Client: A lone tryptophan stands out in the helical site on my target, the flagellar protein FliJ from Pandoraea. What does a binder need there?

Target: MPMTPRTPRALQALLSMRDRELETAQRDGRQLAEQHMRLARNVDQLTRLYRAVAIGGTRANAYSFQNRADYKCTLVGMIETQQAPMAQLARWQAAAAQAVRDAQRRREGVAALVARHEAAAKQAQRKREGQEQVAQALAVWQRSASACERNEEIAPGCRVDKARTAVALGRKTRLASRTPPESGASPCCK

Starting 66-residue minibinder: MAEELKEAIEAADRQKEKLIEAISSSGGRREFREALEIFEEFIREMREVFRFASRIERRNRRRRRR

Folding the sequences together gives this model.
């Protein structure tokens, strides 16, 4: 049995596949965003350490000025080496965001096909139900006419209209309509 | 792109080793140790990101081959 009687199994399977693809893309994007946030905080921590050396507490002068300059140079080097990886991570985040948009479009396209198929099936069902109602009404009418014919036959001397009734009911209007050639009345004279 | 990032991570490792040497020369100052811990965390997390991005790229290649 189809899961929806009006939607082919293949369309439902395709929609499920698109849903899973979208979920995977969304999960990938969330993980990259979380990783970016943690790495951005890391860069901020090193930057704060660098700035703190520049302000150096009053007791910093108890140590060699060389040691603080060396430390500060090392921090700059670390922060500089972080720049290319952080730029690449931003590019991966942008690609992941685009992948989510692409997966959304593909899913929406299939969902629209499913919706159109369901609407068409519903329309066809209503049309069939209407045709069955007309056929049923005609059958009831024909049974009433046949019952009248049987009653005439039961009364032996009253079969006068049986042939006419049967002819009227049995005579389908063949499509060759004996056109009403209103042959008689041409209003223009002539 | 993957090669550029790999080179960047290797450059970060070299910078880490320079800091380790500076810590040894300075008598293990607390400020230097704090910086080392932060930078080591950066390298470790960035390697995880590289592995994750590589898995995404391989998955995308398999889809195109269908």
């Amino acid at each position: 049995m189809p899961m929806t009687p009006r939607t082919p199994r293949a369309l439902q399977a395709l929609l499920s596949m698109r849903d899973r693809e979208l979920e995977t893309a969304q999960r990938d994007g969330r993980q990259l965003a979380e990783q970016h946030m943690r790495l951005a905080r890391n860069v901020d921590q090193l930057t704060r350490l660098y700035r703190a050396v520049a302000i150096g507490g009053t007791r910093a002068n108890a140590y060699s000025f060389q040691n603080r300059a060396d430390y500060k140079c090392t921090l700059v080097g670390m922060i500089e080496t972080q720049q290319a990886p952080m730029a690449q991570l931003a590019r991966w985040q942008a690609a992941a965001a685009q992948a989510v948009r692409d997966a959304q479009r593909r899913r929406e396209g299939v969902a629209a096909l499913v919706a159109r198929h369901e609407a068409a099936a519903k329309q066809a069902q209503r049309k069939r139900e209407g045709q069955e109602q007309v056929a049923q009404a005609l059958a009831v009418w024909q049974r009433s006419a046949s019952a009248c014919e049987r009653n005439e036959e039961i009364a032996p001397g009253c079969r006068v209209d049986k042939a006419r009734t049967a002819v009227a009911l049995g005579r389908k209007t063949r499509l060759a309509s004996r056109t009403p050639p209103e042959s008689g009345a041409s209003p223009c004279c002539k | 792109m993957a090669e550029e990032l790999k080179e960047a991570i290797e450059a970060a490792d070299r910078q880490k080793e320079k800091l380790i040497e500076a810590i040894s020369s300075s008598g293990g100052r607390r400020e230097f140790r704090e910086a080392l811990e932060i930078f080591e965390e950066f390298i470790r997390e960035m390697r995880e990101v590289f592995r994750f991005a590589s898995r995404i790229e391989r998955r995308n290649r398999r889809r195109r081959r269908r």

Consultant: That is Trp92, near Pro85, with Met78 and Tyr71 farther along the site. The binder lays two helices against this surface, the second making most of the contacts. Every structure and outcome here is computed, with no experiment behind it.

Client: Is Phe32Met + Phe39Met a good idea or a bad one for binding?

Consultant: Bad; predicted binding drops, so the starting design remains the current lead. Met32 still touches the target's Tyr71, but Met39 keeps only Met78, losing Leu46 and Gln82. Binder Ile38 also loses its backbone hydrogen bond to Asn42. Flexible methionines may fill this space less well than rings, though neither mutation is tested alone.

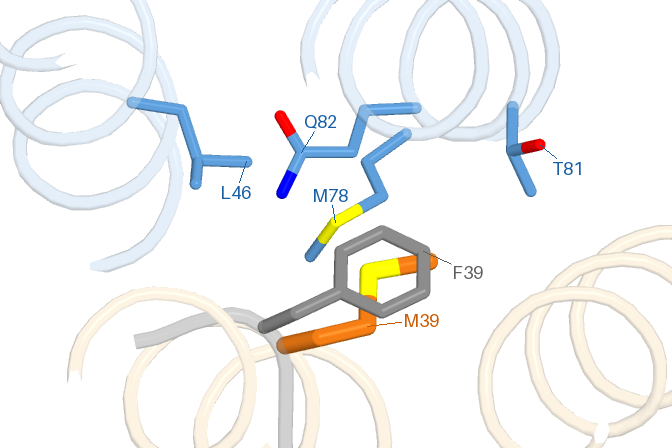
Phe39Met beside target Leu46, Met78, Thr81 and Gln82, with the old side chain gray, the new one orange and target residues blue. In every panel, a dashed line is a polar contact in that particular model; the description keeps to bonds found in a majority of the models.

Client: Does Leu5Phe do anything to binding?

Consultant: Yes, it strengthens predicted binding and gives us a new current lead. On the first helix, Leu5 rests against the target's Pro85 and Trp92; Phe5 keeps both and reaches Gln88. A broad aromatic face probably suits the neighboring proline and tryptophan rings.

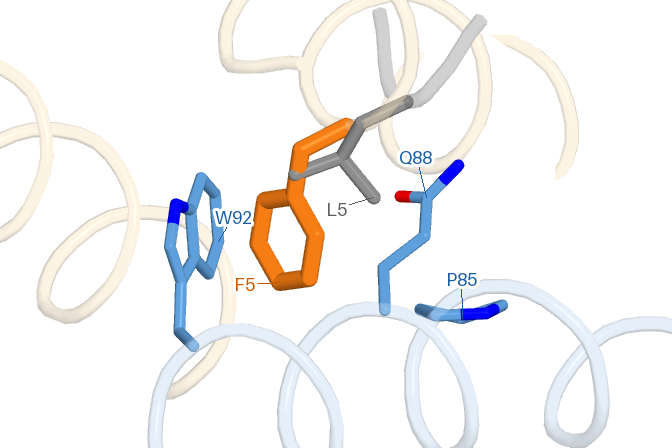
Leu5Phe with target Pro85, Gln88 and Trp92.

Client: After Ile56Val, does binding go down?

Consultant: No, it is predicted to stay level, and the mutation is not kept. Late in the second helix, Ile56 lies against the target's Asp28, which the shorter valine only grazes. That contact seems to contribute little.

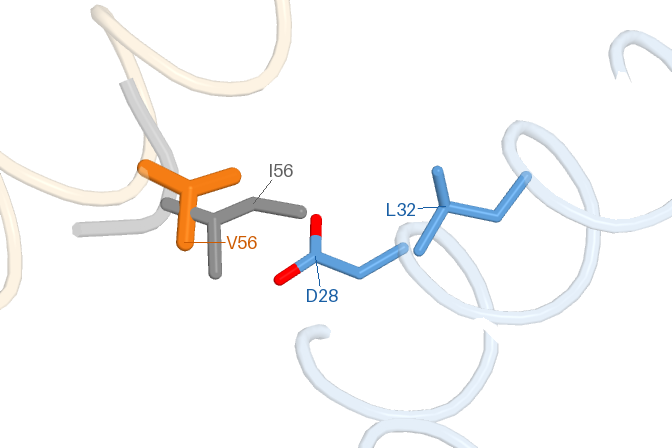
Ile56Val near target Asp28 and Leu32.

Client: Does Glu45Pro + Arg59Gln gain or lose affinity against the current lead?

Consultant: It loses a great deal of predicted affinity and is discarded. Binder Glu45 and Arg59 give up their salt bridges to Arg38 and Asp28, respectively. Pro45 still touches the target's Gln35, Arg38 and Leu39, but proline lacks a backbone NH and may distort the second helix. Contacts with target Thr74, Gly77 and Thr81 also vanish, and binder Glu48 pairing with Arg38 does not rescue the design. Either mutation could be responsible.

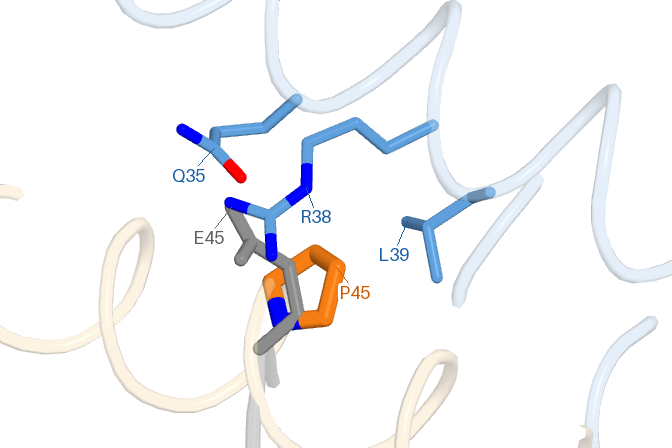
Glu45Pro beside target Gln35, Arg38 and Leu39.

Client: Following Glu31Gln, how does the binder compare?

Consultant: It is predicted to bind comparably, so the current lead stands. Both side chains lie against the target's Tyr71, and the backbone hydrogen bond persists, suggesting that the charge is dispensable.

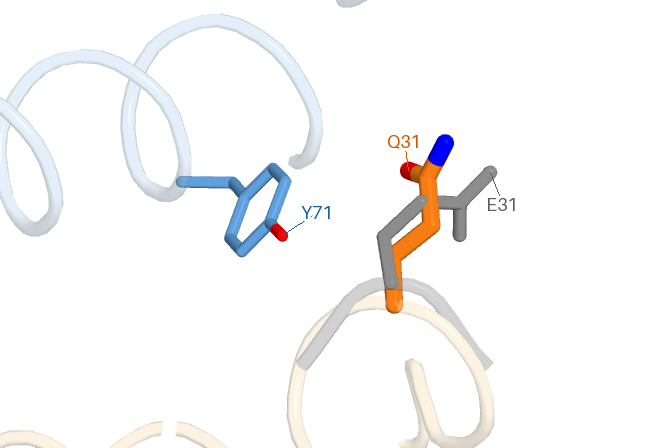
Glu31Gln next to target Tyr71.

Client: Glu48Gln: good idea or bad?

Consultant: Neither; predicted binding holds steady and Glu48 stays. Either residue merely brushes the target's Gln35, so there is little to disturb in this design.

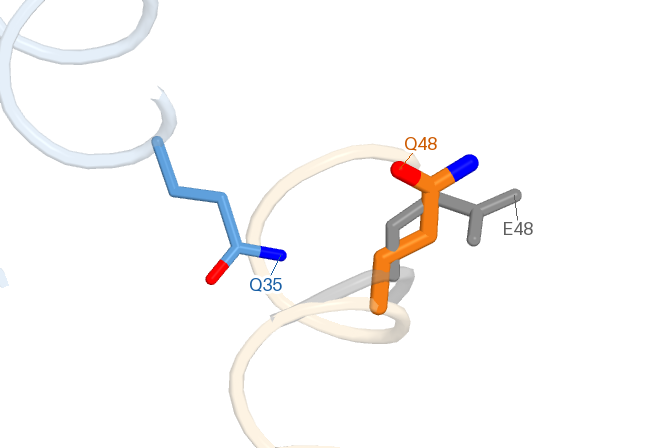
Glu48Gln near target Gln35.

Client: Does Ala2Leu + Glu45Asp affect binding at all?

Consultant: Yes, predicted binding strengthens, and both join Phe5 in the current lead. Near the binder's N-terminus, Ala2 hardly reaches Trp92, whereas Leu2 settles against it. Asp45 preserves the salt bridge to the target's Arg38 and the contact with Leu39, while binder Glu48 now pairs with Arg38 too. Better cover of the tryptophan, better charge pairing or both could explain the gain.

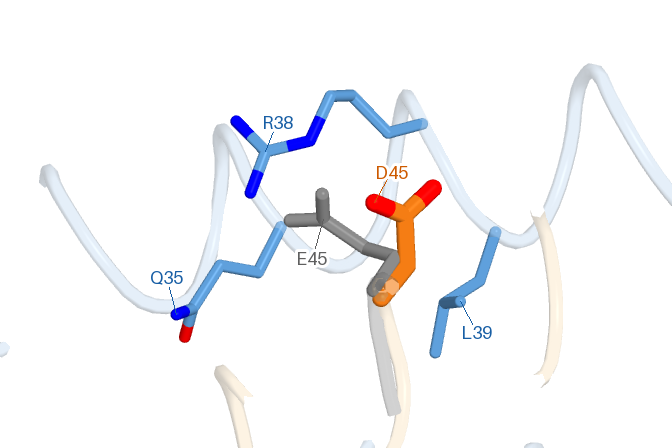
Glu45Asp with target Gln35, Arg38 and Leu39.

Client: Does binding fall with Met46Leu?

Consultant: No, it stays level in the prediction, and Met46 is retained. Leucine keeps methionine's contact with the target's Pro85 and adds Leu39, but either hydrophobic side chain seems sufficient.

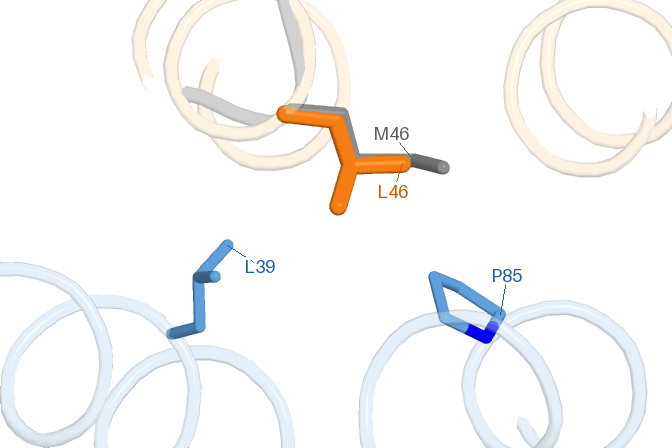
Met46Leu beside target Leu39 and Pro85.

Client: Does Glu31Asp gain or lose affinity?

Consultant: Neither; predicted affinity is conserved, and we keep Glu31. The shorter acid maintains the packing and backbone hydrogen bond with the target's Tyr71. A distant salt bridge from binder Glu4 to Arg91 disappears at no evident cost.

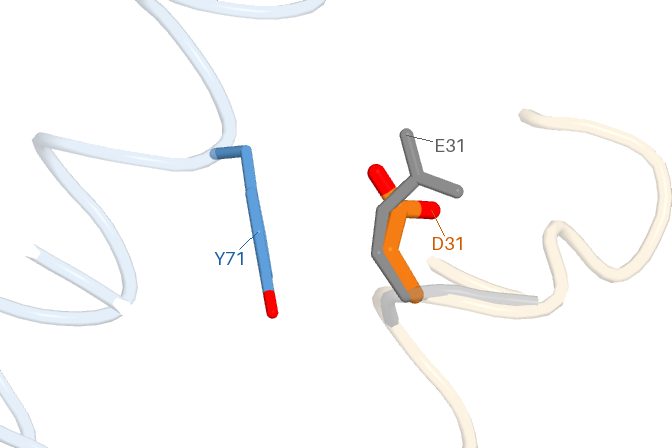
Glu31Asp next to target Tyr71.

Client: How does Phe42Tyr + Arg59Leu compare with the current lead?

Consultant: It is predicted to bind far worse, so both are dropped. Midway along the second helix, Phe42 nestles among the target's Leu39, Asn42, Gln82, Pro85 and Met86. Tyrosine loses the last two, perhaps because its hydroxyl fits poorly there. Leu59 gives up arginine's Asp28 salt bridge and Thr24 contact, and some packing on target Tyr71 and Thr81 goes as well. Both rounds replacing Arg59 fare badly, but each includes another plausible culprit.

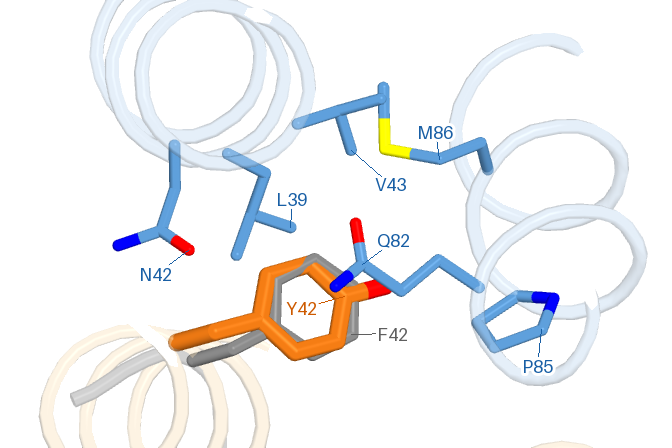
Phe42Tyr among target Leu39, Asn42, Val43, Gln82, Pro85 and Met86.

Client: Is Asp13Glu + Glu31Asp a good or bad idea?

Consultant: Neither, really; modelled binding holds steady and the current lead is unchanged. Binder position 13, on the first helix, has no lasting target contact with either acid, and Asp31 again preserves the interactions with Tyr71.

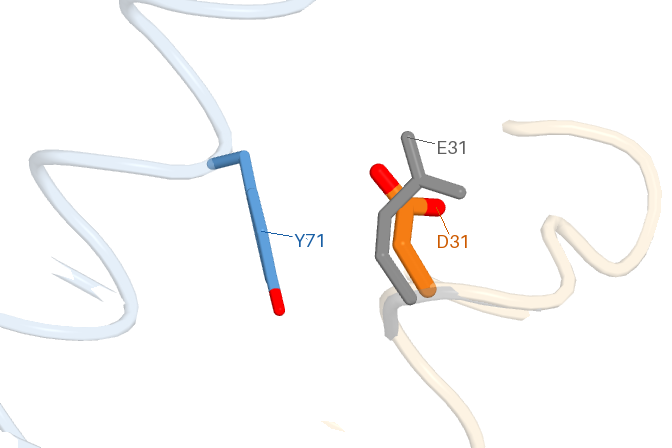
Glu31Asp, from this paired mutation, beside target Tyr71.

Client: Does Val49Ile change binding?

Consultant: Not really; it is predicted to be neutral and is not adopted. Valine touches the target's Gln35 and Trp92, and isoleucine also reaches Leu39 and Leu89. Binder Phe42 loses Met86, however, which may offset the extra packing.

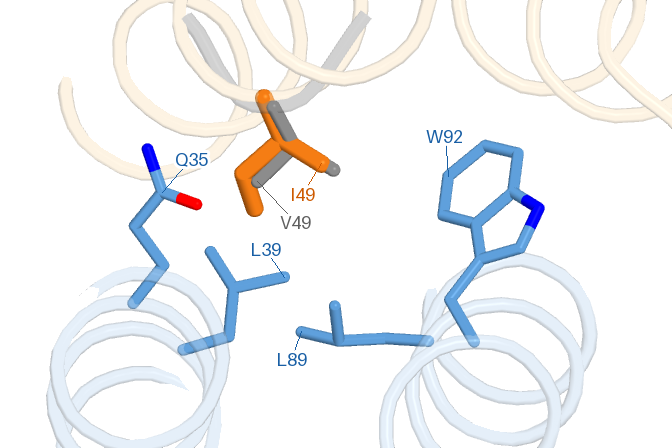
Val49Ile among target Gln35, Leu39, Leu89 and Trp92.

Client: After Phe52Leu, does binding go down?

Consultant: No, computed binding stays level, and Phe52 remains. The ring spans the target's Asp28, Gln31 and Leu32, while leucine keeps only Gln31. The binder's Phe42–Met86 and Glu48–Arg38 contacts also go. Gains elsewhere may compensate: binder Arg55 hydrogen-bonds to Gln31, Val49 reaches Leu89, and Asp45 packs against Arg38.

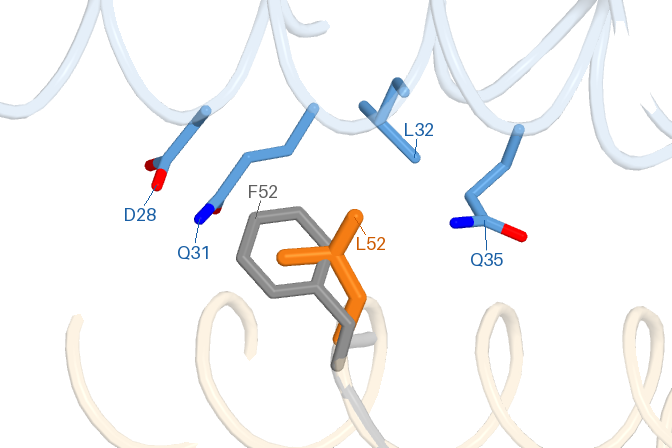
Phe52Leu near target Asp28, Gln31, Leu32 and Gln35.

Client: Does Leu19Tyr gain or lose affinity?

Consultant: Neither, by prediction, so Leu19 stays on the first helix. Tyrosine adds the target's Leu75 to leucine's contacts with Thr74 and Met78. Binder Gln15 picks up Thr81 as Phe39 loses it, and Glu31 stops packing against Tyr71. The added bulk seems just to redistribute contacts.

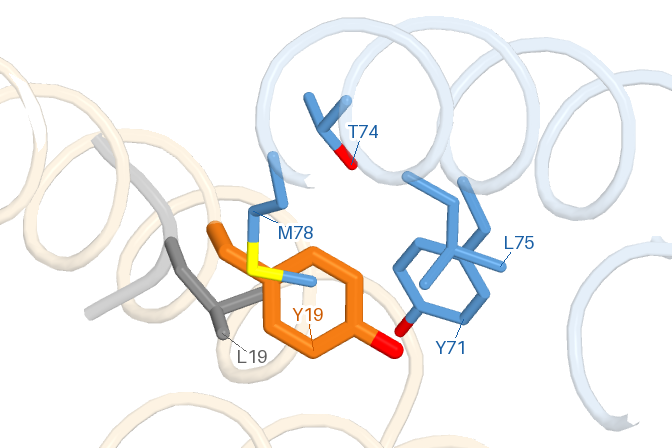
Leu19Tyr with target Tyr71, Thr74, Leu75 and Met78.

Client: Following Phe39Trp, how does the binder compare?

Consultant: It is expected to bind comparably, leaving the current lead in place. Phe39 now touches the target's Met78 and Thr81, and tryptophan adds Leu46 and Gln82. The first helix meanwhile loses contacts with target Thr74, Gly77 and Arg91, possibly cancelling that gain.

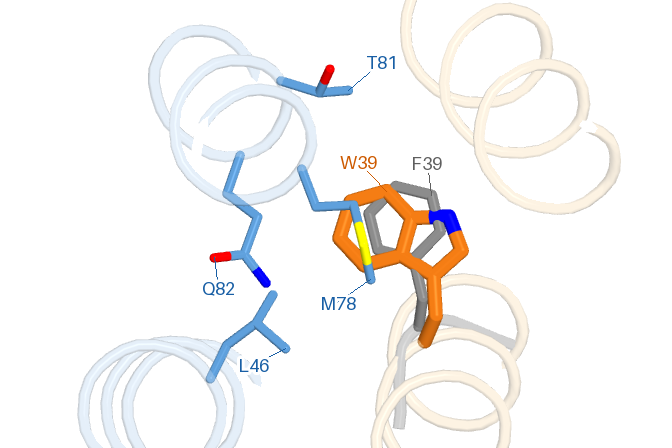
Phe39Trp beside target Leu46, Met78, Thr81 and Gln82.

Client: Which design comes out best overall?

Consultant: The one carrying Ala2Leu + Leu5Phe + Glu45Asp. It is predicted to bind better than the start, and its interface is modelled with confidence.

Final design: MLEEFKEAIEAADRQKEKLIEAISSSGGRREFREALEIFEEFIRDMREVFRFASRIERRNRRRRRR

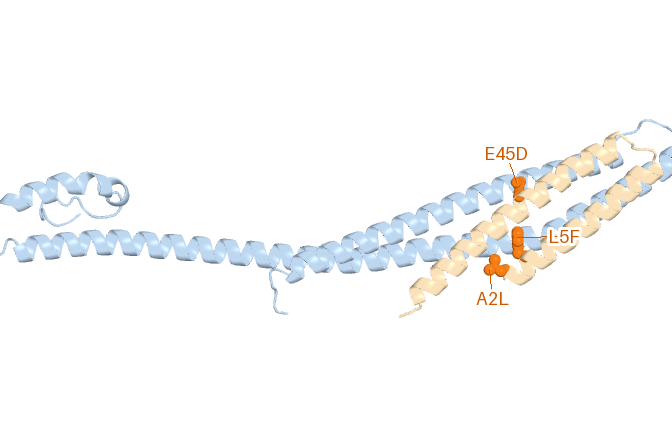
The whole final complex, with the target pale blue, the binder pale orange and side chains that differ from the start as orange spheres.

Client: So what does this target want from a binder?

Consultant: The predictions favor hydrophobic cover around its Pro85 and Trp92. Binder Phe5 has the clearest support, with Leu2, Met46, Val49 and Ala53 completing the patch. In the middle, they favor retaining Phe42 between target Leu39 and Met86, and an aromatic residue at binder position 39 against Met78. Binder Phe32 and the backbone at position 31 meet Tyr71.

They also favor matching the target's charges, with an acid at binder position 45 for Arg38 and arginine at 59 for Asp28. The evidence for Leu2, Phe32, Phe42 and those charges comes from paired mutations, so their individual worth is uncertain. Binder positions 19, 31, 46, 49, 52 and 56 tolerate the substitutions tried, and extra contacts alone do not ensure a predicted gain.

The combinations to avoid, on these predictions, are methionines at both 32 and 39 and, above all, losing Arg59 together with either a helix-breaking proline at 45 or a tyrosine at 42.